# Mutations in a nanobody designed against a HIRAN domain-containing protein

The target was a HIRAN domain-containing protein from Roseobacteraceae, possibly a single domain of it.

Target sequence: MQVLIYKTSLLRLEVNLCRDAIYLGDPLQLVQEGSDDVAAFVKLPSRLPFGIGKARKVRAGYLENHAKKLIVPALAKGGQLRVRIVEIQAGHLNSEGIDMISISVWGDPADIIPTVPLGRIVSPTVA

Starting nanobody, numbered sequentially rather than by an antibody scheme: QVQLQESGGGLVQAGGSLRLSCAASGNLSDFEVMGWYRQAPGKEREFVAAIFYVGNTKYADSVKGRFTISRDNAKNTVYLQMNSLKPEDTAVYYCASILDGYWGQGTQVTVSS

This is the structural model for those sequences.
Amino acid sequence: MQVLIYKTSLLRLEVNLCRDAIYLGDPLQLVQEGSDDVAAFVKLPSRLPFGIGKARKVRAGYLENHAKKLIVPALAKGGQLRVRIVEIQAGHLNSEGIDMISISVWGDPADIIPTVPLGRIVSPTVA
Amino acid sequence: QVQLQESGGGLVQAGGSLRLSCAASGNLSDFEVMGWYRQAPGKEREFVAAIFYVGNTKYADSVKGRFTISRDNAKNTVYLQMNSLKPEDTAVYYCASILDGYWGQGTQVTVSS
Repeated sequence: MQVLIYKTSLLRLEVNLCRDAIYLGDPLQLVQEGSDDVAAFVKLPSRLPFGIGKARKVRAGYLENHAKKLIVPALAKGGQLRVRIVEIQAGHLNSEGIDMISISVWGDPADIIPTVPLGRIVSPTVA
Repeated sequence: QVQLQESGGGLVQAGGSLRLSCAASGNLSDFEVMGWYRQAPGKEREFVAAIFYVGNTKYADSVKGRFTISRDNAKNTVYLQMNSLKPEDTAVYYCASILDGYWGQGTQVTVSS
């Protein structure tokens, strides 16, 4: 396994750093949703008292476009990824007033590189 | 609009060296994984080397230890240093924006024995 992304922010967060037990180093699972999104899921403790019940898998947010382009091929091949929270910033510490979560992604570069990519020649216009 | 322009190809004797360059322009999100493919006459196009924005590299087994891919993100340029060239390395070399499927027109490398 090698680093594929040192740090990328999650978009459209669906968790709350004041309420939810989310910490640096927490693992996430990446899941392709529909044709164009990759969601990141985190496990949170049960809300039942005295620790009763199972951990909940909750969508934390979505990958940025550049990260999504990189990760979709690996997910399509069923490649293994290691995904961890590497940065947390509470909303009251930034000008936007919103929570920020950044992740790292580790995997196998071979799961991303096609044998021959489809596409077209895009050289400068030389007519 | 994405543009990829290769340079540095030519004729070289076996055991010699060449350095290919690929100048890329366009949206930077289109250049997360850049690389080189090559096609010899009568053969299918094959993977040579790739470099990720974060600096990770991958090589075809046939070129490991002889070729080195690098990139200058400030210039948005990718390089392929080819050492210890063999006649089997003769091909048209194509720069590619691998994840977005963009190709350059190619540059000819010819290695004479």

All structures and outcomes described here were computed, and none was measured in the laboratory.

1. The CDR3 mutation Leu99Ala reduced predicted binding relative to the starting design, which served as the reference. Leucine had packed against the target's Leu70 and Ile112, whereas the mutant could not be placed reliably. A methyl group was probably too small to cover this hydrophobic patch.

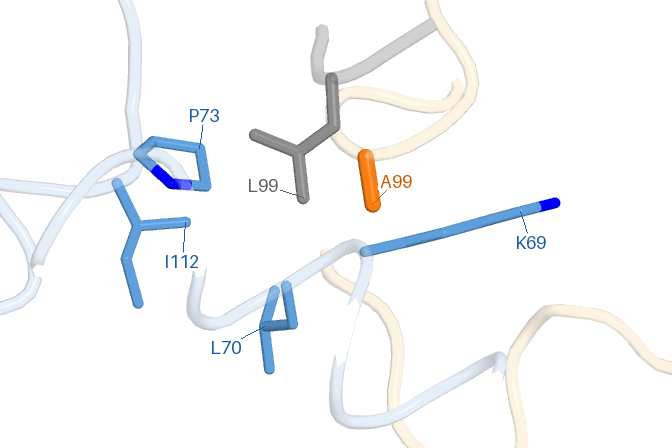
Leu99Ala near target Lys69, Leu70, Pro73 and Ile112, with the old side chain in gray, the new one in orange and target residues in blue. Only one of the repeated predictions is pictured each time, with dashes for its possible hydrogen bonds; only those that persist from model to model count as bonds in the text.

2. Ser29Tyr, in CDR1, left predicted binding essentially unchanged. Serine had only grazed the target's Lys69, so there was perhaps little to lose. The mutant's pose was too uncertain to show what the tyrosine did, and the reference was kept.

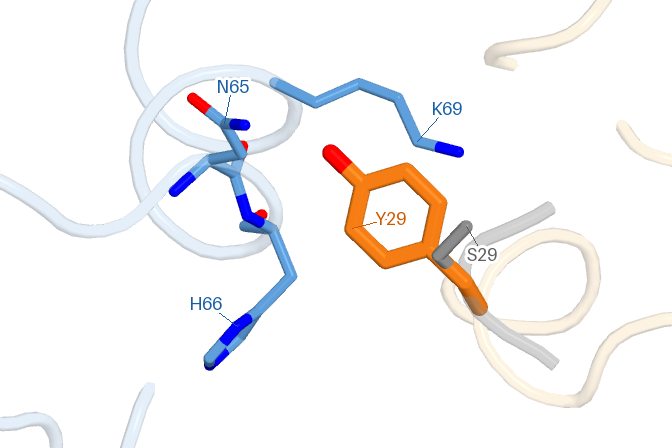
Ser29Tyr beside target Asn65, His66 and Lys69.

3. With Gly101Gln in CDR3, the modelled interaction became weaker. The glycine had formed a backbone-to-backbone hydrogen bond with Arg120, in a strand of the target, and no dependable pose emerged for the mutant. A side chain may have crowded this pairing or disfavored a backbone shape that glycine adopts easily.

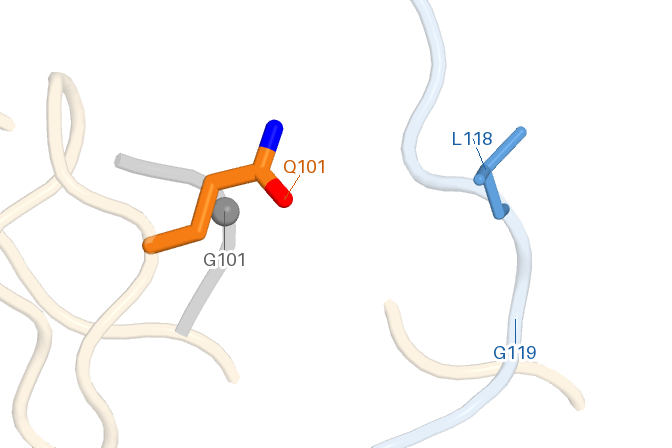
Gly101Gln with target Leu118 and Gly119.

4. Lys58Tyr, in CDR2, gave a predicted gain and became the reference. Lysine had packed against the target's Ile113, and tyrosine kept that contact while extending to Pro109 and Ala110 in a short helix. A broad aromatic ring plausibly covered this nonpolar surface better than a flexible, charged chain.

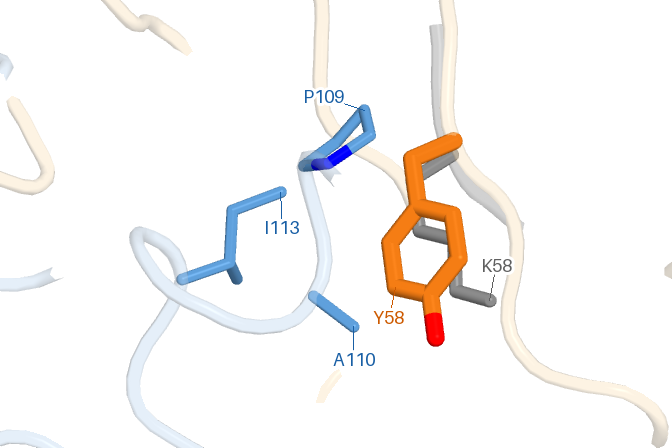
Lys58Tyr next to target Pro109, Ala110 and Ile113.

5. The mutant combining Asp30Pro in CDR1 with Ala50Leu in CDR2 ranked worse and was set aside. In the reference, Asp30 had just brushed the target's Lys69, while Ala50 lay against Ile113 of the target. The mutant had no trustworthy pose. Proline might have distorted the loop, or leucine might have overfilled a tight space, but the effects could not be separated.

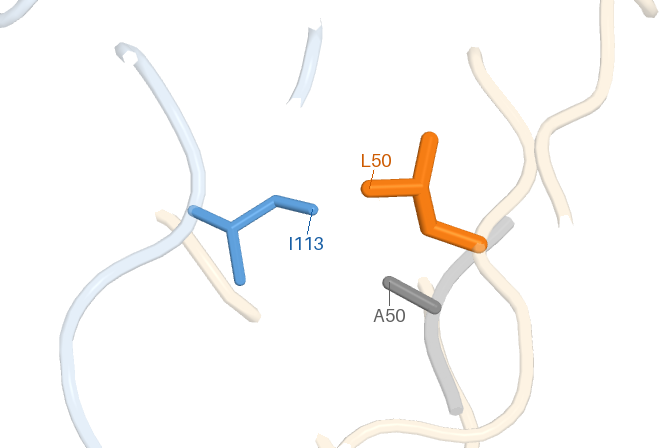
Ala50Leu and target Ile113.

6. Predicted binding stayed about level with Val54Pro in CDR2. Valine had made only glancing contact with the target's Leu4 and Tyr6, and proline rested on its Val3 instead. The pose shifted, bringing binder Phe31 against target His66. These new contacts brought no net advantage, and the reference stood.

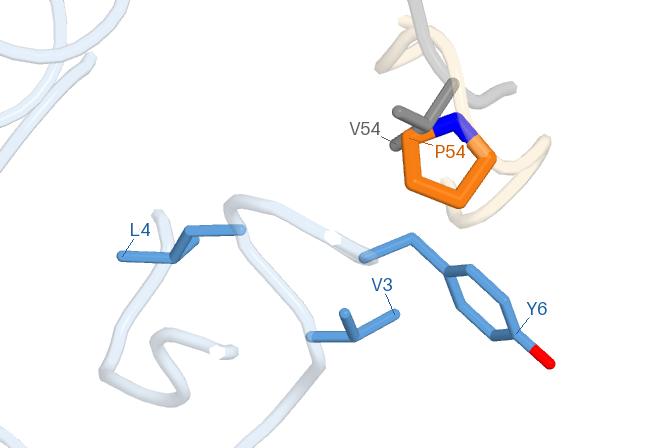
Val54Pro alongside target Val3, Leu4 and Tyr6.

7. Phe52Ile in CDR2, together with Asp100Ala in CDR3, produced a predicted loss. Phe52 had sat among the target's Leu4, Leu70, Pro109, Ile112 and Ile113, and Asp100 had formed a salt bridge with its Lys69. The mutant, which lacked both the ring and the charge, could not be positioned with confidence. Either change could have been responsible.

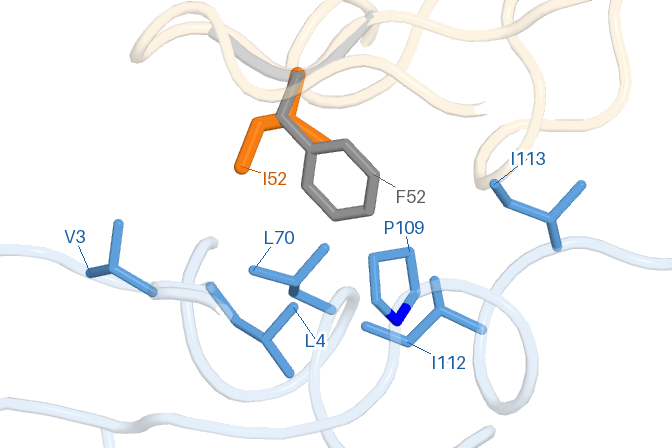
Phe52Ile, with the mutant laid onto the earlier design's pose, among target Leu4, Leu70, Pro109, Ile112 and Ile113.

8. Phe52Ile alone also ranked worse than the reference, again without a reliable pose. Replacing the ring was therefore harmful even with Asp100 present. Although isoleucine is hydrophobic, its shorter, branched side chain probably could not span the pocket running from the target's Leu4 to its Ile113.

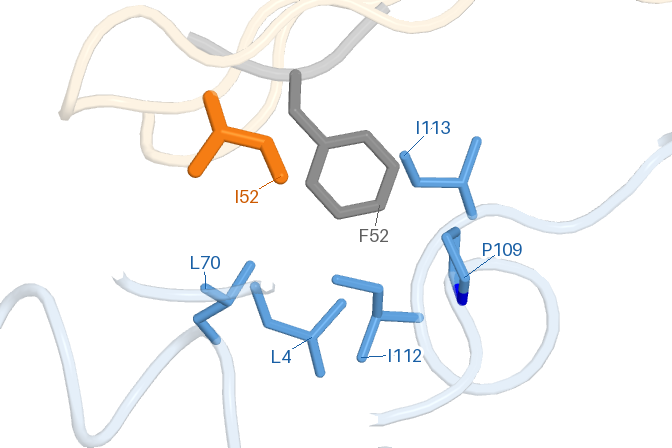
Phe52Ile amid target Leu4, Leu70, Pro109, Ile112 and Ile113.

9. Asn56Ser, in CDR2, improved predicted binding and was carried forward alongside Tyr58. Serine retained the hydrogen bond that asparagine had made to the backbone of target Val3, and it added packing and a hydrogen bond with target Gln2. Binder Val54 settled onto the target's Val3 and Leu4, and framework Arg45 reached the target's Pro117. The smaller polar side chain may have let the loop approach the N-terminal strand more closely.

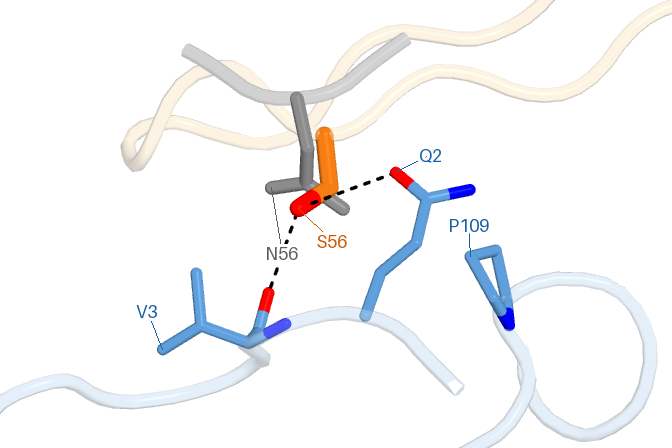
Asn56Ser near target Gln2, Val3 and Pro109.

10. When Val54Pro was paired with Leu99Pro, the modelled interaction grew stronger, and this mutant became the reference. Where Val54 had touched the target's Val3, Leu4 and Tyr6, Pro54 kept only Tyr6. Pro99 retained leucine's contacts with target Lys69 and Leu70 but exchanged Ile112 for His66. As the pose shifted, binder Val33 met target Leu70 and binder Tyr53 met target Tyr6. The binder also lost the packing of Ala50 on Ile113 and of Phe52 on Leu70, along with the backbone hydrogen bond from its Ser29 to Lys69. The prolines may have stiffened the loops in a favorable shape. Val54Pro had been neutral in an earlier background, which hinted at a role for Pro99 without isolating it.

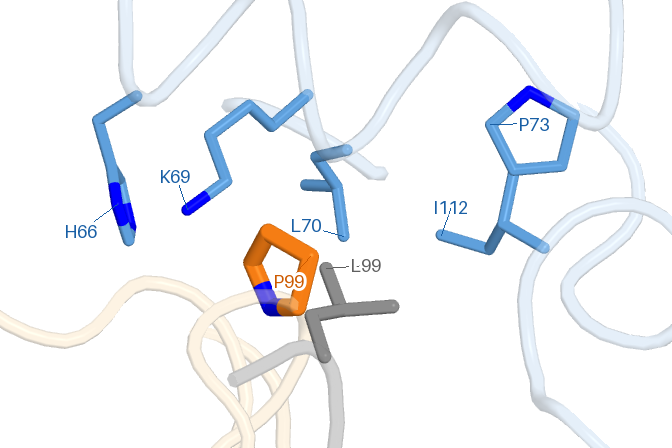
Leu99Pro beside target His66, Lys69, Leu70, Pro73 and Ile112.

11. Tyr58Pro with the CDR3 mutation Ile98Val caused a large predicted loss. Tyr58 had covered the target's Pro109, Ala110 and Ile113, and Ile98 had also leaned on Ile113. No credible pose was found for the mutant. Both mutations trimmed side chains around the same target residue, and proline may also have disturbed the binder's backbone, so neither could be blamed alone.

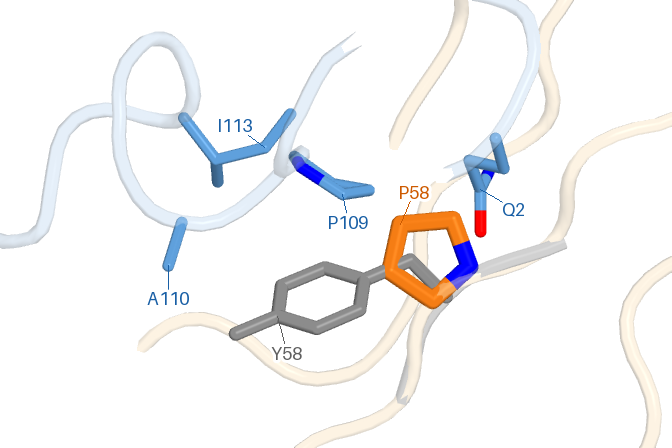
Tyr58Pro, with the mutant laid onto the earlier design's pose, near target Pro109, Ala110 and Ile113.

12. The mutant carrying Thr57Asn in CDR2 and Pro99Tyr ranked far worse. Threonine had scarcely reached the target's Gln2, whereas Asn57 made a backbone hydrogen bond to it. Tyr99 kept target Leu70, gave up His66 and Lys69, and gained Pro73 and a hydrogen bond to the backbone of Ile112. In the shifted pose, binder Phe31, Phe52 and Ser56 made new contacts, but Val33, Phe52 and Tyr53 parted from target Leu70, Leu4 and Tyr6, respectively. The bulky tyrosine may have displaced the binder, although Thr57Asn could have contributed. The added hydrogen bonds evidently did not compensate.

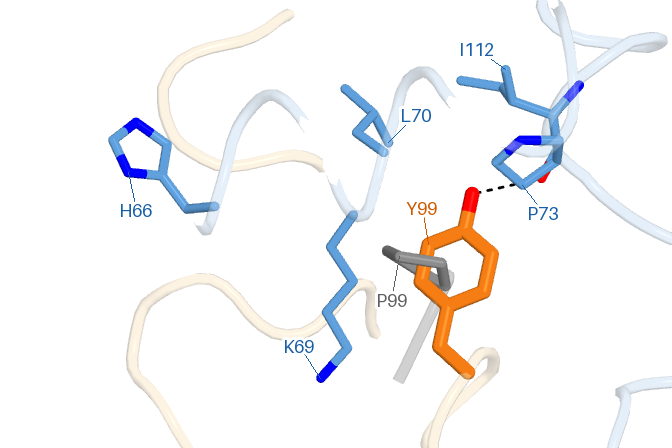
Pro99Tyr with target His66, Lys69, Leu70, Pro73 and Ile112.

13. Phe52Leu weakened the modelled interaction. Leucine held on to the target's Leu4 but lost the ring's contacts with Pro109, Ile112 and Ile113. Binder Val33, Pro54 and Pro99 also shed contacts, while Ser29 and Phe31 picked up others. Taken with Phe52Ile, this suggested that the pocket needed the size and flat shape of the ring as well as its hydrophobicity.

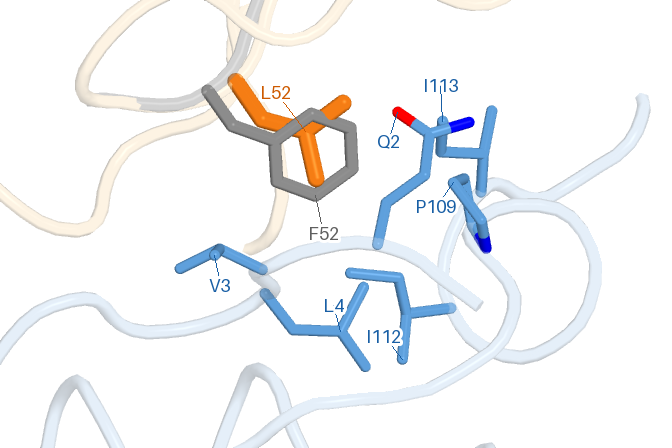
Phe52Leu among target Leu4, Pro109, Ile112 and Ile113.

14. Predicted binding fell sharply with Pro54Asp. Proline had packed against the target's Tyr6, whereas aspartate lay against its Val3. Binder Pro99 lost target His66, although Ser29 and Phe31 in CDR1 gained contacts. Since both valine and proline had been accommodated here, the likely cost was placing a carboxylate on a nonpolar stretch of strand with no compensating charge.

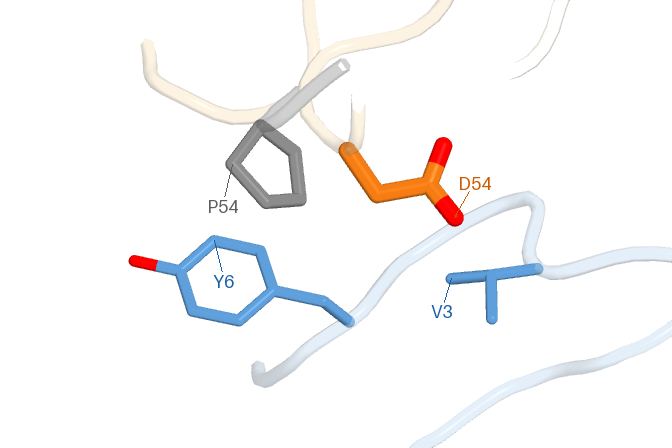
Pro54Asp next to target Val3 and Tyr6.

15. Ser56His resulted in a predicted loss. In the current reference, serine lay only loosely against the target's Gln2 and Val3, while histidine packed on Val3. Binder Phe31 gained target Ile5, Glu64 and His66, but Pro99 again lost His66. The local contacts did not readily explain the result, though the preference for serine over both asparagine and histidine suggested limited room.

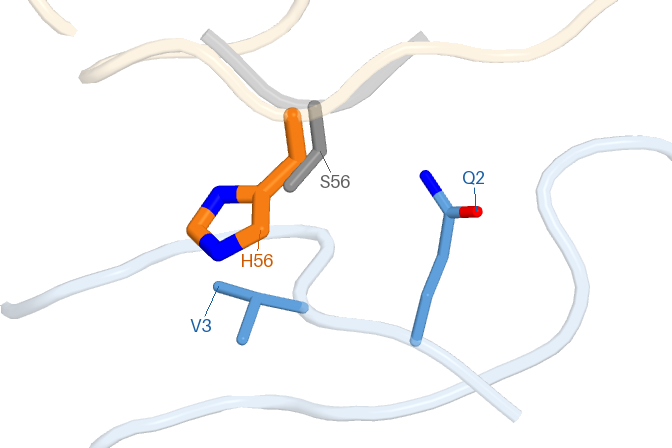
Ser56His beside target Gln2 and Val3.

16. Pro99Ala reduced predicted binding. Proline had lain against His66, Lys69 and Leu70 on a target helix, and alanine reached only Leu70. Alanine had now fared worse than both leucine and proline, consistent with a need for more nonpolar surface at this position. The loop may also have missed proline's rigidity.

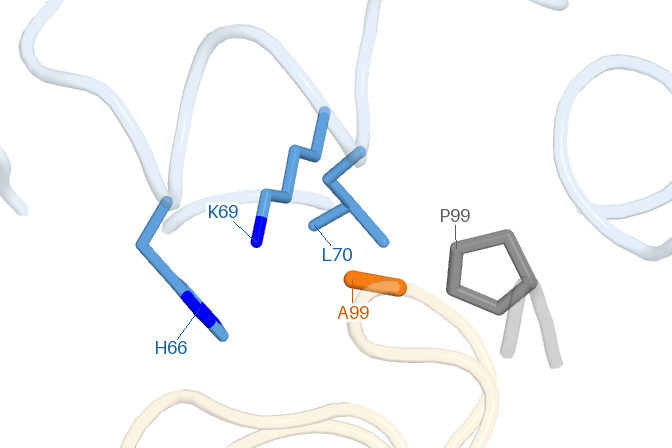
Pro99Ala near target His66, Lys69 and Leu70.

17. The CDR3 mutations Asp100Pro and Tyr102Gly together ranked worse. Aspartate had made a hydrogen bond to the target's His66 and a salt bridge with its Lys69, whereas proline merely skimmed its Pro114. Neither residue at binder position 102 touched the target consistently. Framework Tyr37 lost its hydrogen bond to the backbone of target Pro114, and binder Phe52 and Pro99 lost target Ile113 and His66, respectively. Removal of the charge was a plausible cause, but glycine could also have loosened the loop.

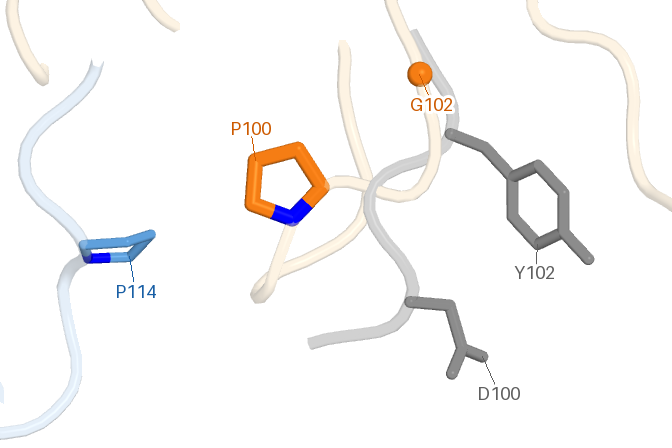
Asp100Pro and Tyr102Gly, with the old binder laid onto the new pose, near target Pro114.

18. With Glu32Gly in CDR1 and Tyr58Arg, the modelled interaction became much weaker. Glu32 had packed against the target's Ile5, and Tyr58 against its Pro109, Ala110 and Ile113. The mutant's placement was too uncertain to interpret. Arginine restored a positive charge where tyrosine had outperformed lysine, but the effect of the glycine could not be excluded.

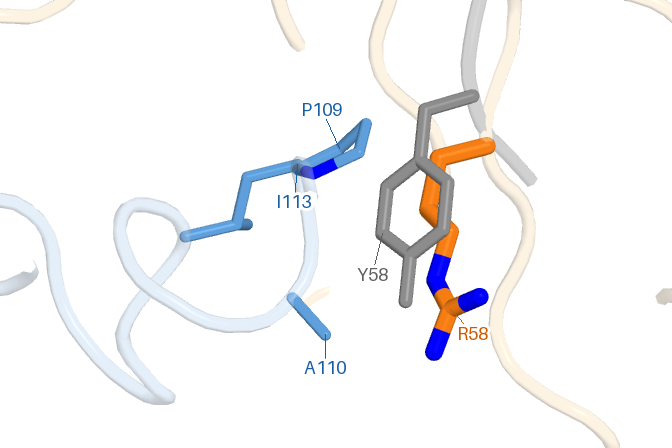
Tyr58Arg alongside target Pro109, Ala110 and Ile113.

The best design overall was mutant 10, which carried Val54Pro, Asn56Ser, Lys58Tyr and Leu99Pro. It ranked far better than the starting nanobody, and its interface was predicted with moderate confidence.

Final sequence: QVQLQESGGGLVQAGGSLRLSCAASGNLSDFEVMGWYRQAPGKEREFVAAIFYPGSTYYADSVKGRFTISRDNAKNTVYLQMNSLKPEDTAVYYCASIPDGYWGQGTQVTVSS

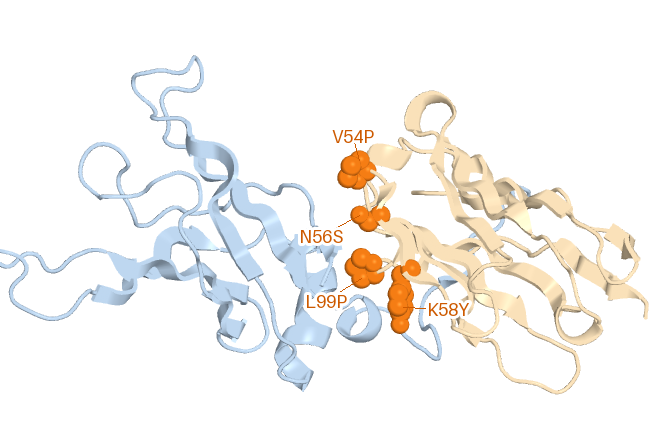
The whole final complex, with the target in pale blue, the binder in pale orange and the side chains that differ from the start as orange spheres.

The predictions favored a binder that covered the target's nonpolar surface with well-fitted side chains. Aromatic rings were preferred at binder positions 52 and 58, with phenylalanine spanning target Leu4, Pro109, Ile112 and Ile113, and tyrosine covering Pro109, Ala110 and Ile113. Position 99 suited a medium-sized nonpolar residue against target Leu70, with proline in the best design. Along the target's N-terminal strand, valine or proline suited binder position 54, and a small serine suited position 56. Binder Asp100 supplied an acidic partner for target His66 and Lys69, although its contribution was never isolated. The unmutated framework residues Tyr37, Phe47 and Trp103 completed the interface along target Ile113, Pro114 and Pro117.

The predictions disfavored isoleucine or leucine at binder position 52, aspartate at 54, histidine at 56, alanine at 99 and, in the starting design, glutamine in place of Gly101. Paired mutations argued more tentatively against proline or arginine at 58, tyrosine at 99 and removal of Asp100. New contacts alone did not ensure a predicted gain, particularly when they came at the expense of the established hydrophobic packing.